Side-chain chemistry of a minibinder against a Microvirga DUF3574 protein

A binding site built mainly from β-strands poses a problem of mixed chemistry. Its nonpolar side chains offer surface to bury, while its polar groups need new partners to make up for the water they lose. The target here, a DUF3574 domain-containing protein from Microvirga, presented such a site to an 80-residue minibinder.

Target sequence: MVRDTLYFGRNRPNGGAVREAEWRRFLNEIITPRFPDGLTVVKATGQWRNASGQIEREASQVVTMLHSGDPTARGKISEIIAEYRQRFDQEAVLRERATTCARF

Starting binder: MNVEEVEFNEENAREVWERVKERFPDIPDEEIEDLLKSALELAEKMDEFILLNRIPVGDVAIYFIFTKRDGRVTIRAVEQ

The predicted pose of the binder on its target:
């Protein structure tokens, strides 16, 4: 089983933020239909160095999905990331992937 | 590539700083200090949190993820 964790920063490049209603719409329309069997959403704080070199903090959403790791599931992850980047002008979405490991 | 999750607090902050510097020598000293300080500040204010720090290094970024749960803070790093 594969665990994918996506980190969605909510600051926009030109100022302002992804509003709560916009986030909920993205979650309901883009994420949930691709992983309807379940996902978890947790709030987080992101910290970034802005173009002026200053440290800023931003609200973030952390979404975790468990899946089989097959090409269809991986494609859905890629689609979610691409849609968030396009819709909200984001440079990147961090993906943390973990599998059950038999080492040690 | 996964980096082992390590407990983090005021008592071991220098050791964690040294481990981060050893693993990622290209990250400036002050940036390591800033990310650790941010996590300690949140730990004093909040009972639970996730703090994500992005540090660009060349063509990739190193993400440091601090998680506080059950009174414990841990740190891990992900390269993307």

All structures were computer models, and every effect on binding was predicted from them rather than measured. Each mutant was made from, and compared with, the best design up to that point, termed the reference. Replacements were always in the binder.

1. The predicted outcome for p.Ile50Trp/p.Tyr63Asp, relative to the starting design, was a loss of binding. The replacements put a bulky indole in strand 1 and exchanged an aromatic ring in strand 2 for a carboxylate. Neither design could be placed reliably on the target, so contacts could not explain the loss, and neither replacement could be singled out.

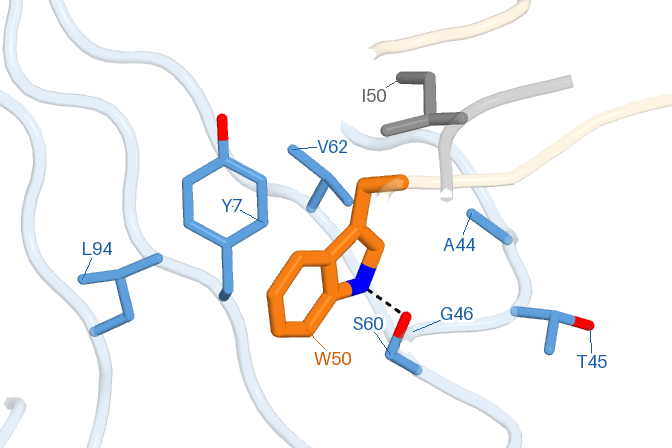
The p.Ile50Trp replacement near target Tyr7, Ala44, Thr45 and Leu94, with the old side chain in gray, the new in orange and target residues in blue. The close-ups each come from a single predicted structure, whose polar contacts are dashed; the discussion ignores those that don't recur across predictions.

2. What p.Tyr63Gly did to predicted binding was weaken it. Again, no dependable binding geometry emerged before or after the change. Glycine removes the side chain and generally favors β-structure poorly, so strand 2 may have lost packing surface or stability. The starting design remained the reference.

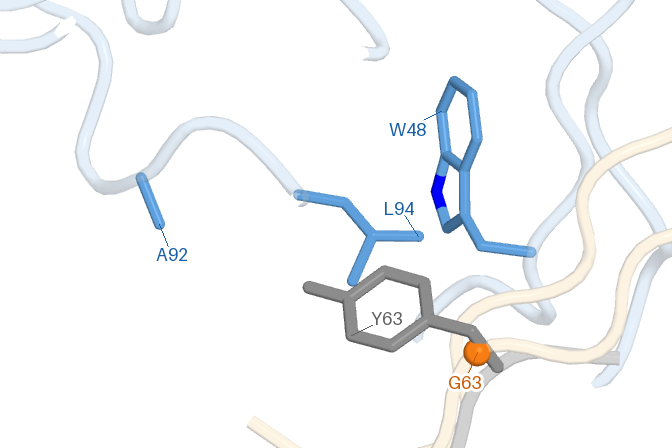
The p.Tyr63Gly replacement with target Trp48, Ala92 and Leu94.

3. On evaluation, the p.Ile32Phe/p.Asn53Tyr mutant was predicted to bind far more strongly than the reference. A defined complex now appeared, in which Tyr53 of binder strand 1 lay against target Gln47, while Phe32 in helix 2 made no persistent contact with the target. Tyrosine suits a strand better than asparagine and offers a broad face to a glutamine side chain, and phenylalanine may have improved the binder's internal packing. Their contributions could not be separated, and both were carried forward.

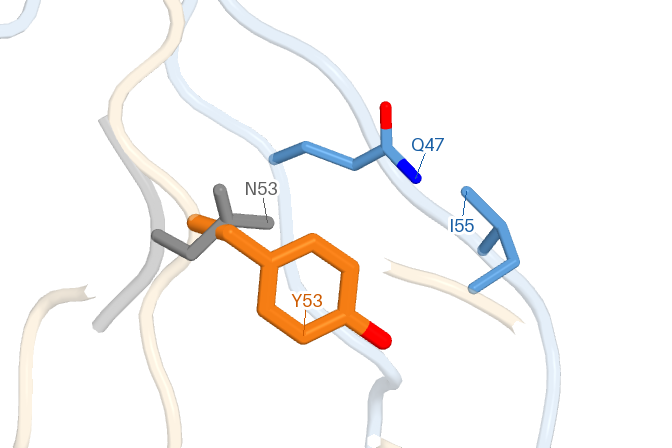
The p.Asn53Tyr replacement with target Gln47 and Ile55.

4. Compared with the new reference, the binder carrying p.Ser38Tyr showed a large loss of computed affinity. Ser38 in helix 2 had formed a hydrogen bond to target Gln47, and with tyrosine the binder no longer docked convincingly. Tyrosine retains a hydroxyl but holds it much farther from the backbone, which suggested that the position had room only for a short polar group.

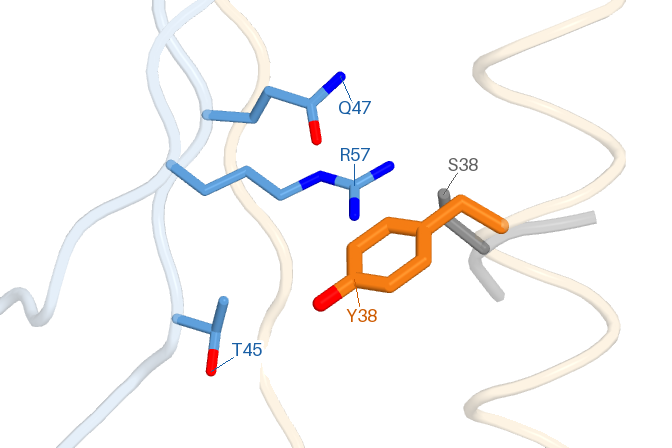
The p.Ser38Tyr replacement with target Thr45, Gln47 and Arg57.

5. Put simply, p.Thr67Val was predicted to leave the binder holding the target about as tightly as before. Neither threonine nor the similarly shaped valine engaged the target consistently from this strand 2 position. Packing between binder Leu52 and target Leu94 disappeared without evident cost. The replacement was not retained.

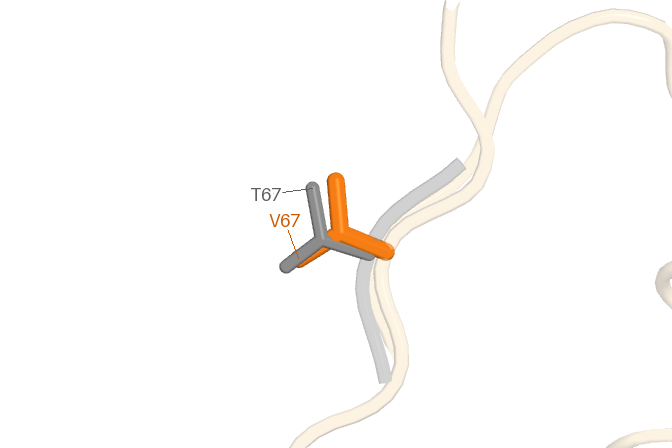
The p.Thr67Val replacement, with no target residue near enough to be drawn.

6. The modelled outcome for p.Glu30Trp/p.Gln80Phe, set against the reference, was a large loss of binding. Glu30 in helix 2 had formed a salt bridge with target Arg49. Gln80, at the end of strand 3, had hydrogen-bonded to the backbone of target Val93 and Arg95 and rested on Leu94. The mutant had no reliable placement, plausibly because the aromatic side chains could not reproduce these polar interactions, although the share of each replacement was unresolved.

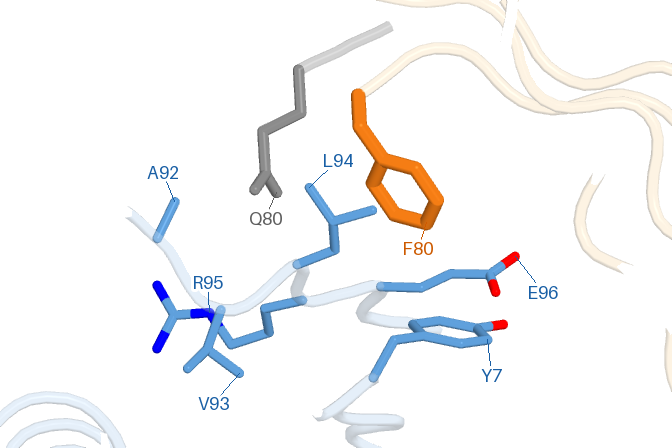
The p.Gln80Phe replacement with target Val93, Leu94, Arg95 and their neighbors.

7. The effect of p.Ile65Val on predicted binding was to weaken it greatly. Ile65 in strand 2 had only grazed target Tyr7, Leu94 and Glu96. Valine kept just the marginal contact with Tyr7, while binder Val78 gained packing against target Glu96. These small changes did not account for so large a loss, and the missing methylene group may have mattered to packing within the binder.

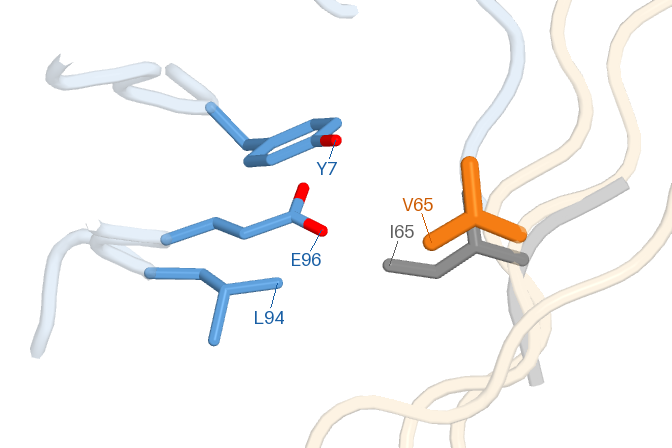
The p.Ile65Val replacement with target Tyr7, Leu94 and Glu96.

8. When p.Asp34Tyr was evaluated, the mutant was computed to bind far more weakly than the reference. Asp34 in helix 2 had made a salt bridge with target Arg49 and packed against Ile55, whereas the mutant's position on the target was uncertain. Removing the negative charge, crowding the helix face with a ring, or both probably accounted for the result.

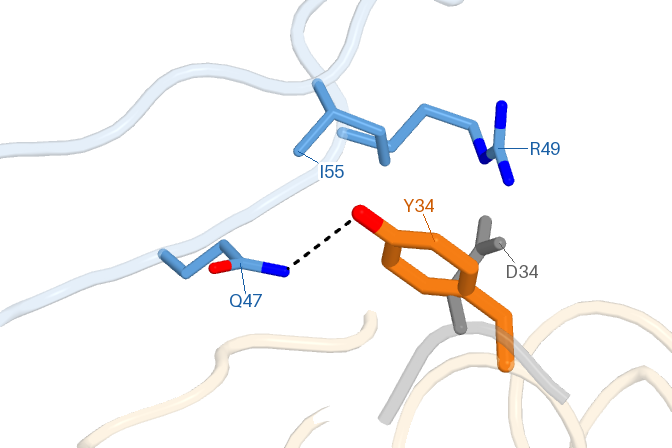
The p.Asp34Tyr replacement with target Gln47, Arg49 and Ile55.

9. Relative to the reference, the binder carrying p.Glu31Ser showed a loss of predicted affinity. Glu31 in helix 2 had brushed target Arg49, and serine made no lasting contact. Binder Asp34 and Leu52 also lost their packing on target Ile55 and Leu94, respectively, although binder Val78 came to rest on target Glu96. Because electrostatic attraction extends beyond direct contact, even a loosely placed carboxylate may have been useful near the arginine.

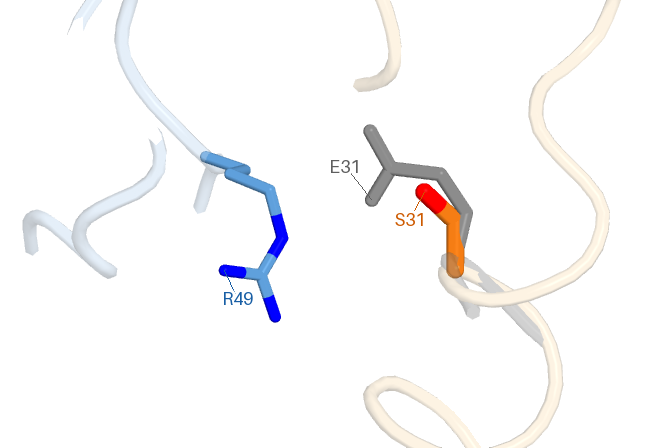
The p.Glu31Ser replacement with target Arg49.

10. In short, p.Glu31Ser/p.Ser38Asp was expected to make the binder adhere far less tightly. The reference's light contact from Glu31 to target Arg49 and hydrogen bond from Ser38 to target Gln47 gave way to a poorly defined complex. The loss exceeded that of p.Glu31Ser alone, implying a further penalty from Asp38. Aspartate is larger than serine, costlier to desolvate and normally unable to donate a side-chain hydrogen bond, any of which could have mattered.

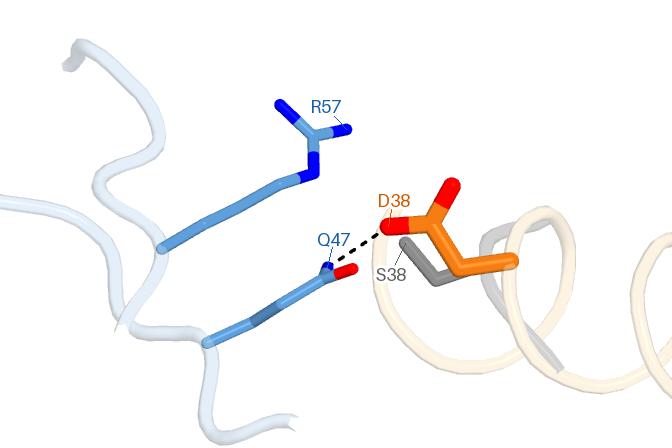
The p.Ser38Asp replacement with target Gln47 and Arg57.

11. For p.Arg54Met/p.Gln80Pro, the computed binding outcome against the reference was a loss. Met54 in strand 1 preserved arginine's main-chain hydrogen bond with target Gln47 and its packing on Trp48. Pro80 still lay against target Leu94 but gave up the hydrogen bonds to the Val93 and Arg95 backbone. The packing shifts of binder Asp34, Leu52 and Val78 seen in mutant 9 also recurred. Proline has no hydrogen-bond donor, which made position 80 the likelier cause, though it was not tested alone.

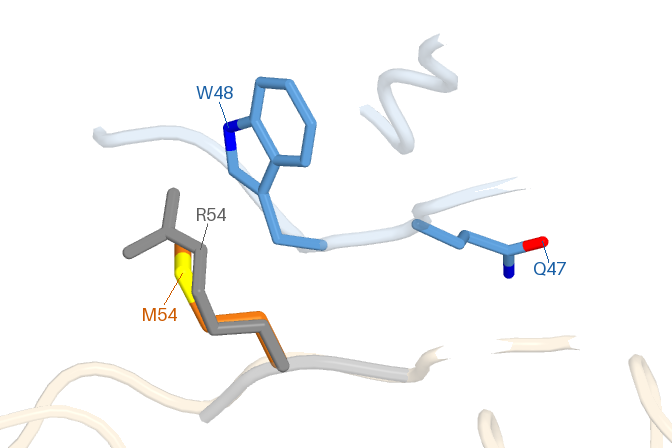
The p.Arg54Met replacement with target Gln47 and Trp48.

12. What p.Glu31Asp did to modelled binding was strengthen it. Where glutamate had scarcely met target Arg49, aspartate formed a salt bridge. The charge was unchanged, so the shorter, less flexible side chain presumably presented it in a better orientation. This reading also fitted the loss with uncharged serine. The mutant became the reference.

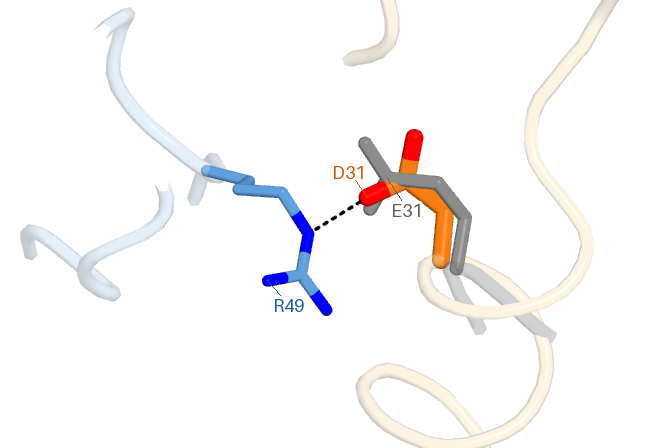
The p.Glu31Asp replacement with target Arg49.

13. Evaluation of p.Leu52Val gave a binder predicted to bind more strongly than the reference. Valine in strand 1 kept the main-chain hydrogen bonds with target Thr45 and Gln47 and the packing on Tyr7, but no longer reached Leu94. Nearby, binder Arg54 gained a salt bridge with target Glu58. As a β-branched residue, valine may have steadied the extended backbone that paired with the target strand. The replacement was carried forward.

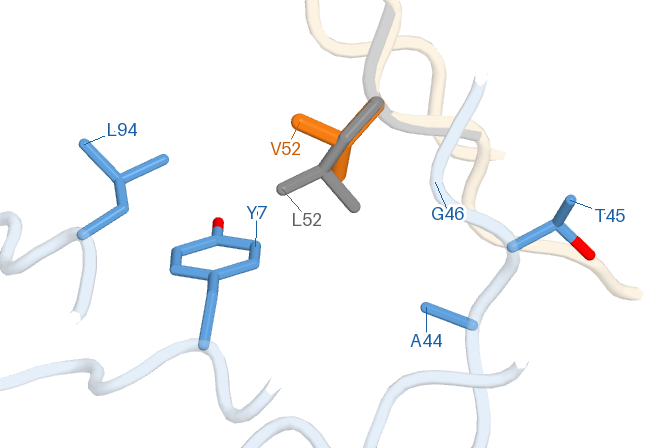
The p.Leu52Val replacement with target Tyr7, Ala44, Thr45, Gly46 and Leu94.

14. In comparison with the reference, the binder carrying p.Arg54His showed essentially no change in predicted affinity. Histidine maintained the main-chain hydrogen bond with target Gln47 and the packing on Trp48. The salt bridge to target Glu58 was lost, while binder Tyr53 gained contact with target Trp48. Either the bridge contributed little or the new packing offset its loss. Arg54 was retained.

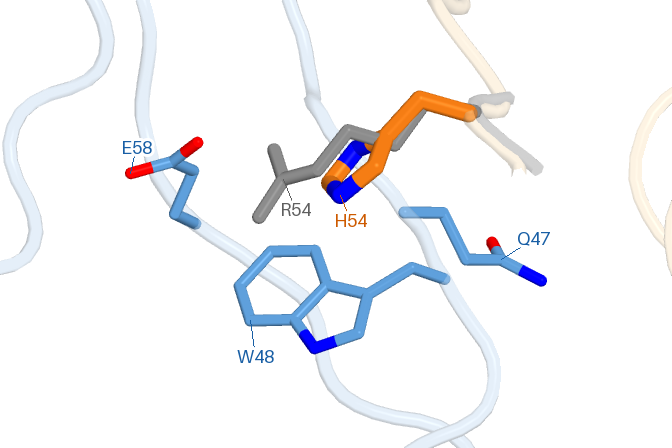
The p.Arg54His replacement with target Gln47, Trp48 and Glu58.

15. Put simply, p.Leu42Phe was predicted to make the binder hold the target more tightly. Leu42 in helix 2 had made no consistent contact, whereas phenylalanine packed against target Thr45 and Arg57. Binder Glu41 also gained a salt bridge with target Arg57, and binder Glu30 packed against target Arg49 and regained the salt bridge seen in an earlier reference. The larger, flat ring probably spanned a gap and helped to seat the helix. This mutant became the reference.

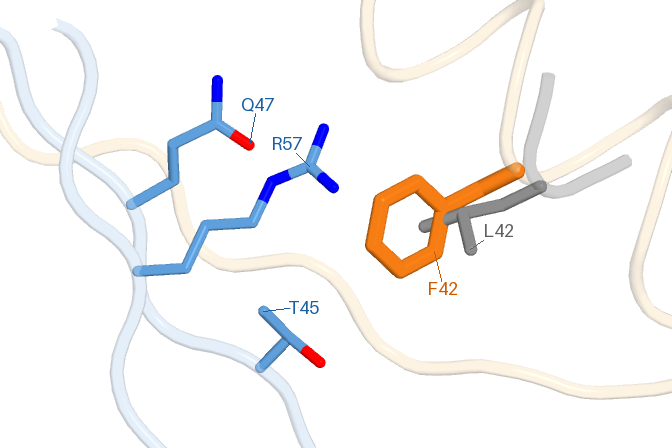
The p.Leu42Phe replacement with target Thr45, Gln47 and Arg57.

16. The predicted binding outcome for p.Arg54His/p.Val78Arg, relative to the reference, was about even. His54 preserved the contacts with target Gln47 and Trp48, and binder Tyr53 again met Trp48. The bridge to target Glu58 was already absent from this reference. In strand 3, Arg78 kept valine's packing on target Glu96 and added a salt bridge to it, whose benefit may have been spent on desolvating and ordering the long side chain. Neither replacement was adopted.

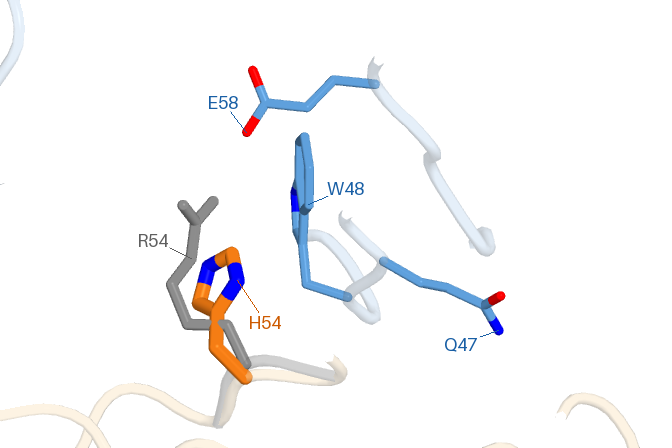
The p.Arg54His replacement of the double mutant, with target Gln47, Trp48 and Glu58.

The best design overall was mutant 15, which carried p.Glu31Asp/p.Ile32Phe/p.Leu42Phe/p.Leu52Val/p.Asn53Tyr. Its interface was modelled with confidence, and it was predicted to bind far better than the starting design.

Final binder: MNVEEVEFNEENAREVWERVKERFPDIPDEDFEDLLKSALEFAEKMDEFILVYRIPVGDVAIYFIFTKRDGRVTIRAVEQ

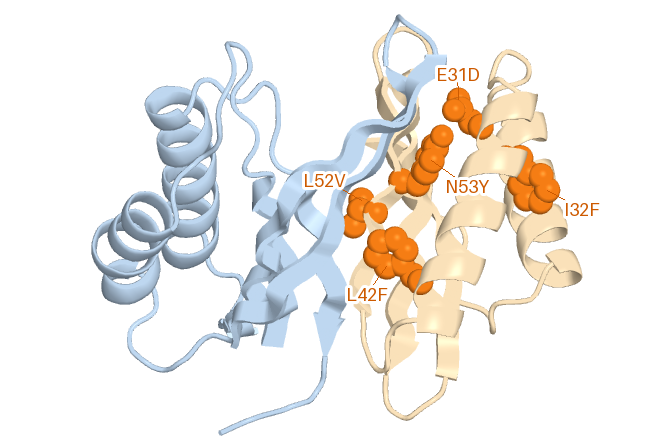
The whole final complex, with the target in pale blue, the binder in pale orange and side chains differing from the start as orange spheres.

The predictions favored a binder whose strand 1 paired with target Thr45 and Gln47 through the backbone of positions 50, 52 and 54. Valine was preferred to leucine at 52, against target Tyr7, and position 54 accepted arginine or histidine against Trp48. Tyr53 covered target Gln47, although its benefit was seen only together with Phe32.

On helix 2, the favored arrangement placed acidic side chains at 30, 31 and 34 around target Arg49, with aspartate preferred at 31. It also included a small, neutral serine at 38 for target Gln47, a glutamate at 41 for Arg57, and an aromatic ring at 42 against Thr45 and Arg57. On the other strands, binder Tyr63 packed on target Leu94, Arg76 engaged target Tyr7 and Glu96, Val78 lay on Glu96, and Gln80 hydrogen-bonded to the target backbone at Val93 and Arg95.

The predictions argued against bulk or negative charge at binder position 38, removal of the acids at 31 and 34, and trimming of Tyr63 or Ile65. Less certainly, since only double mutants tested them, they also disfavored giving up the polar side chains of Glu30 and Gln80.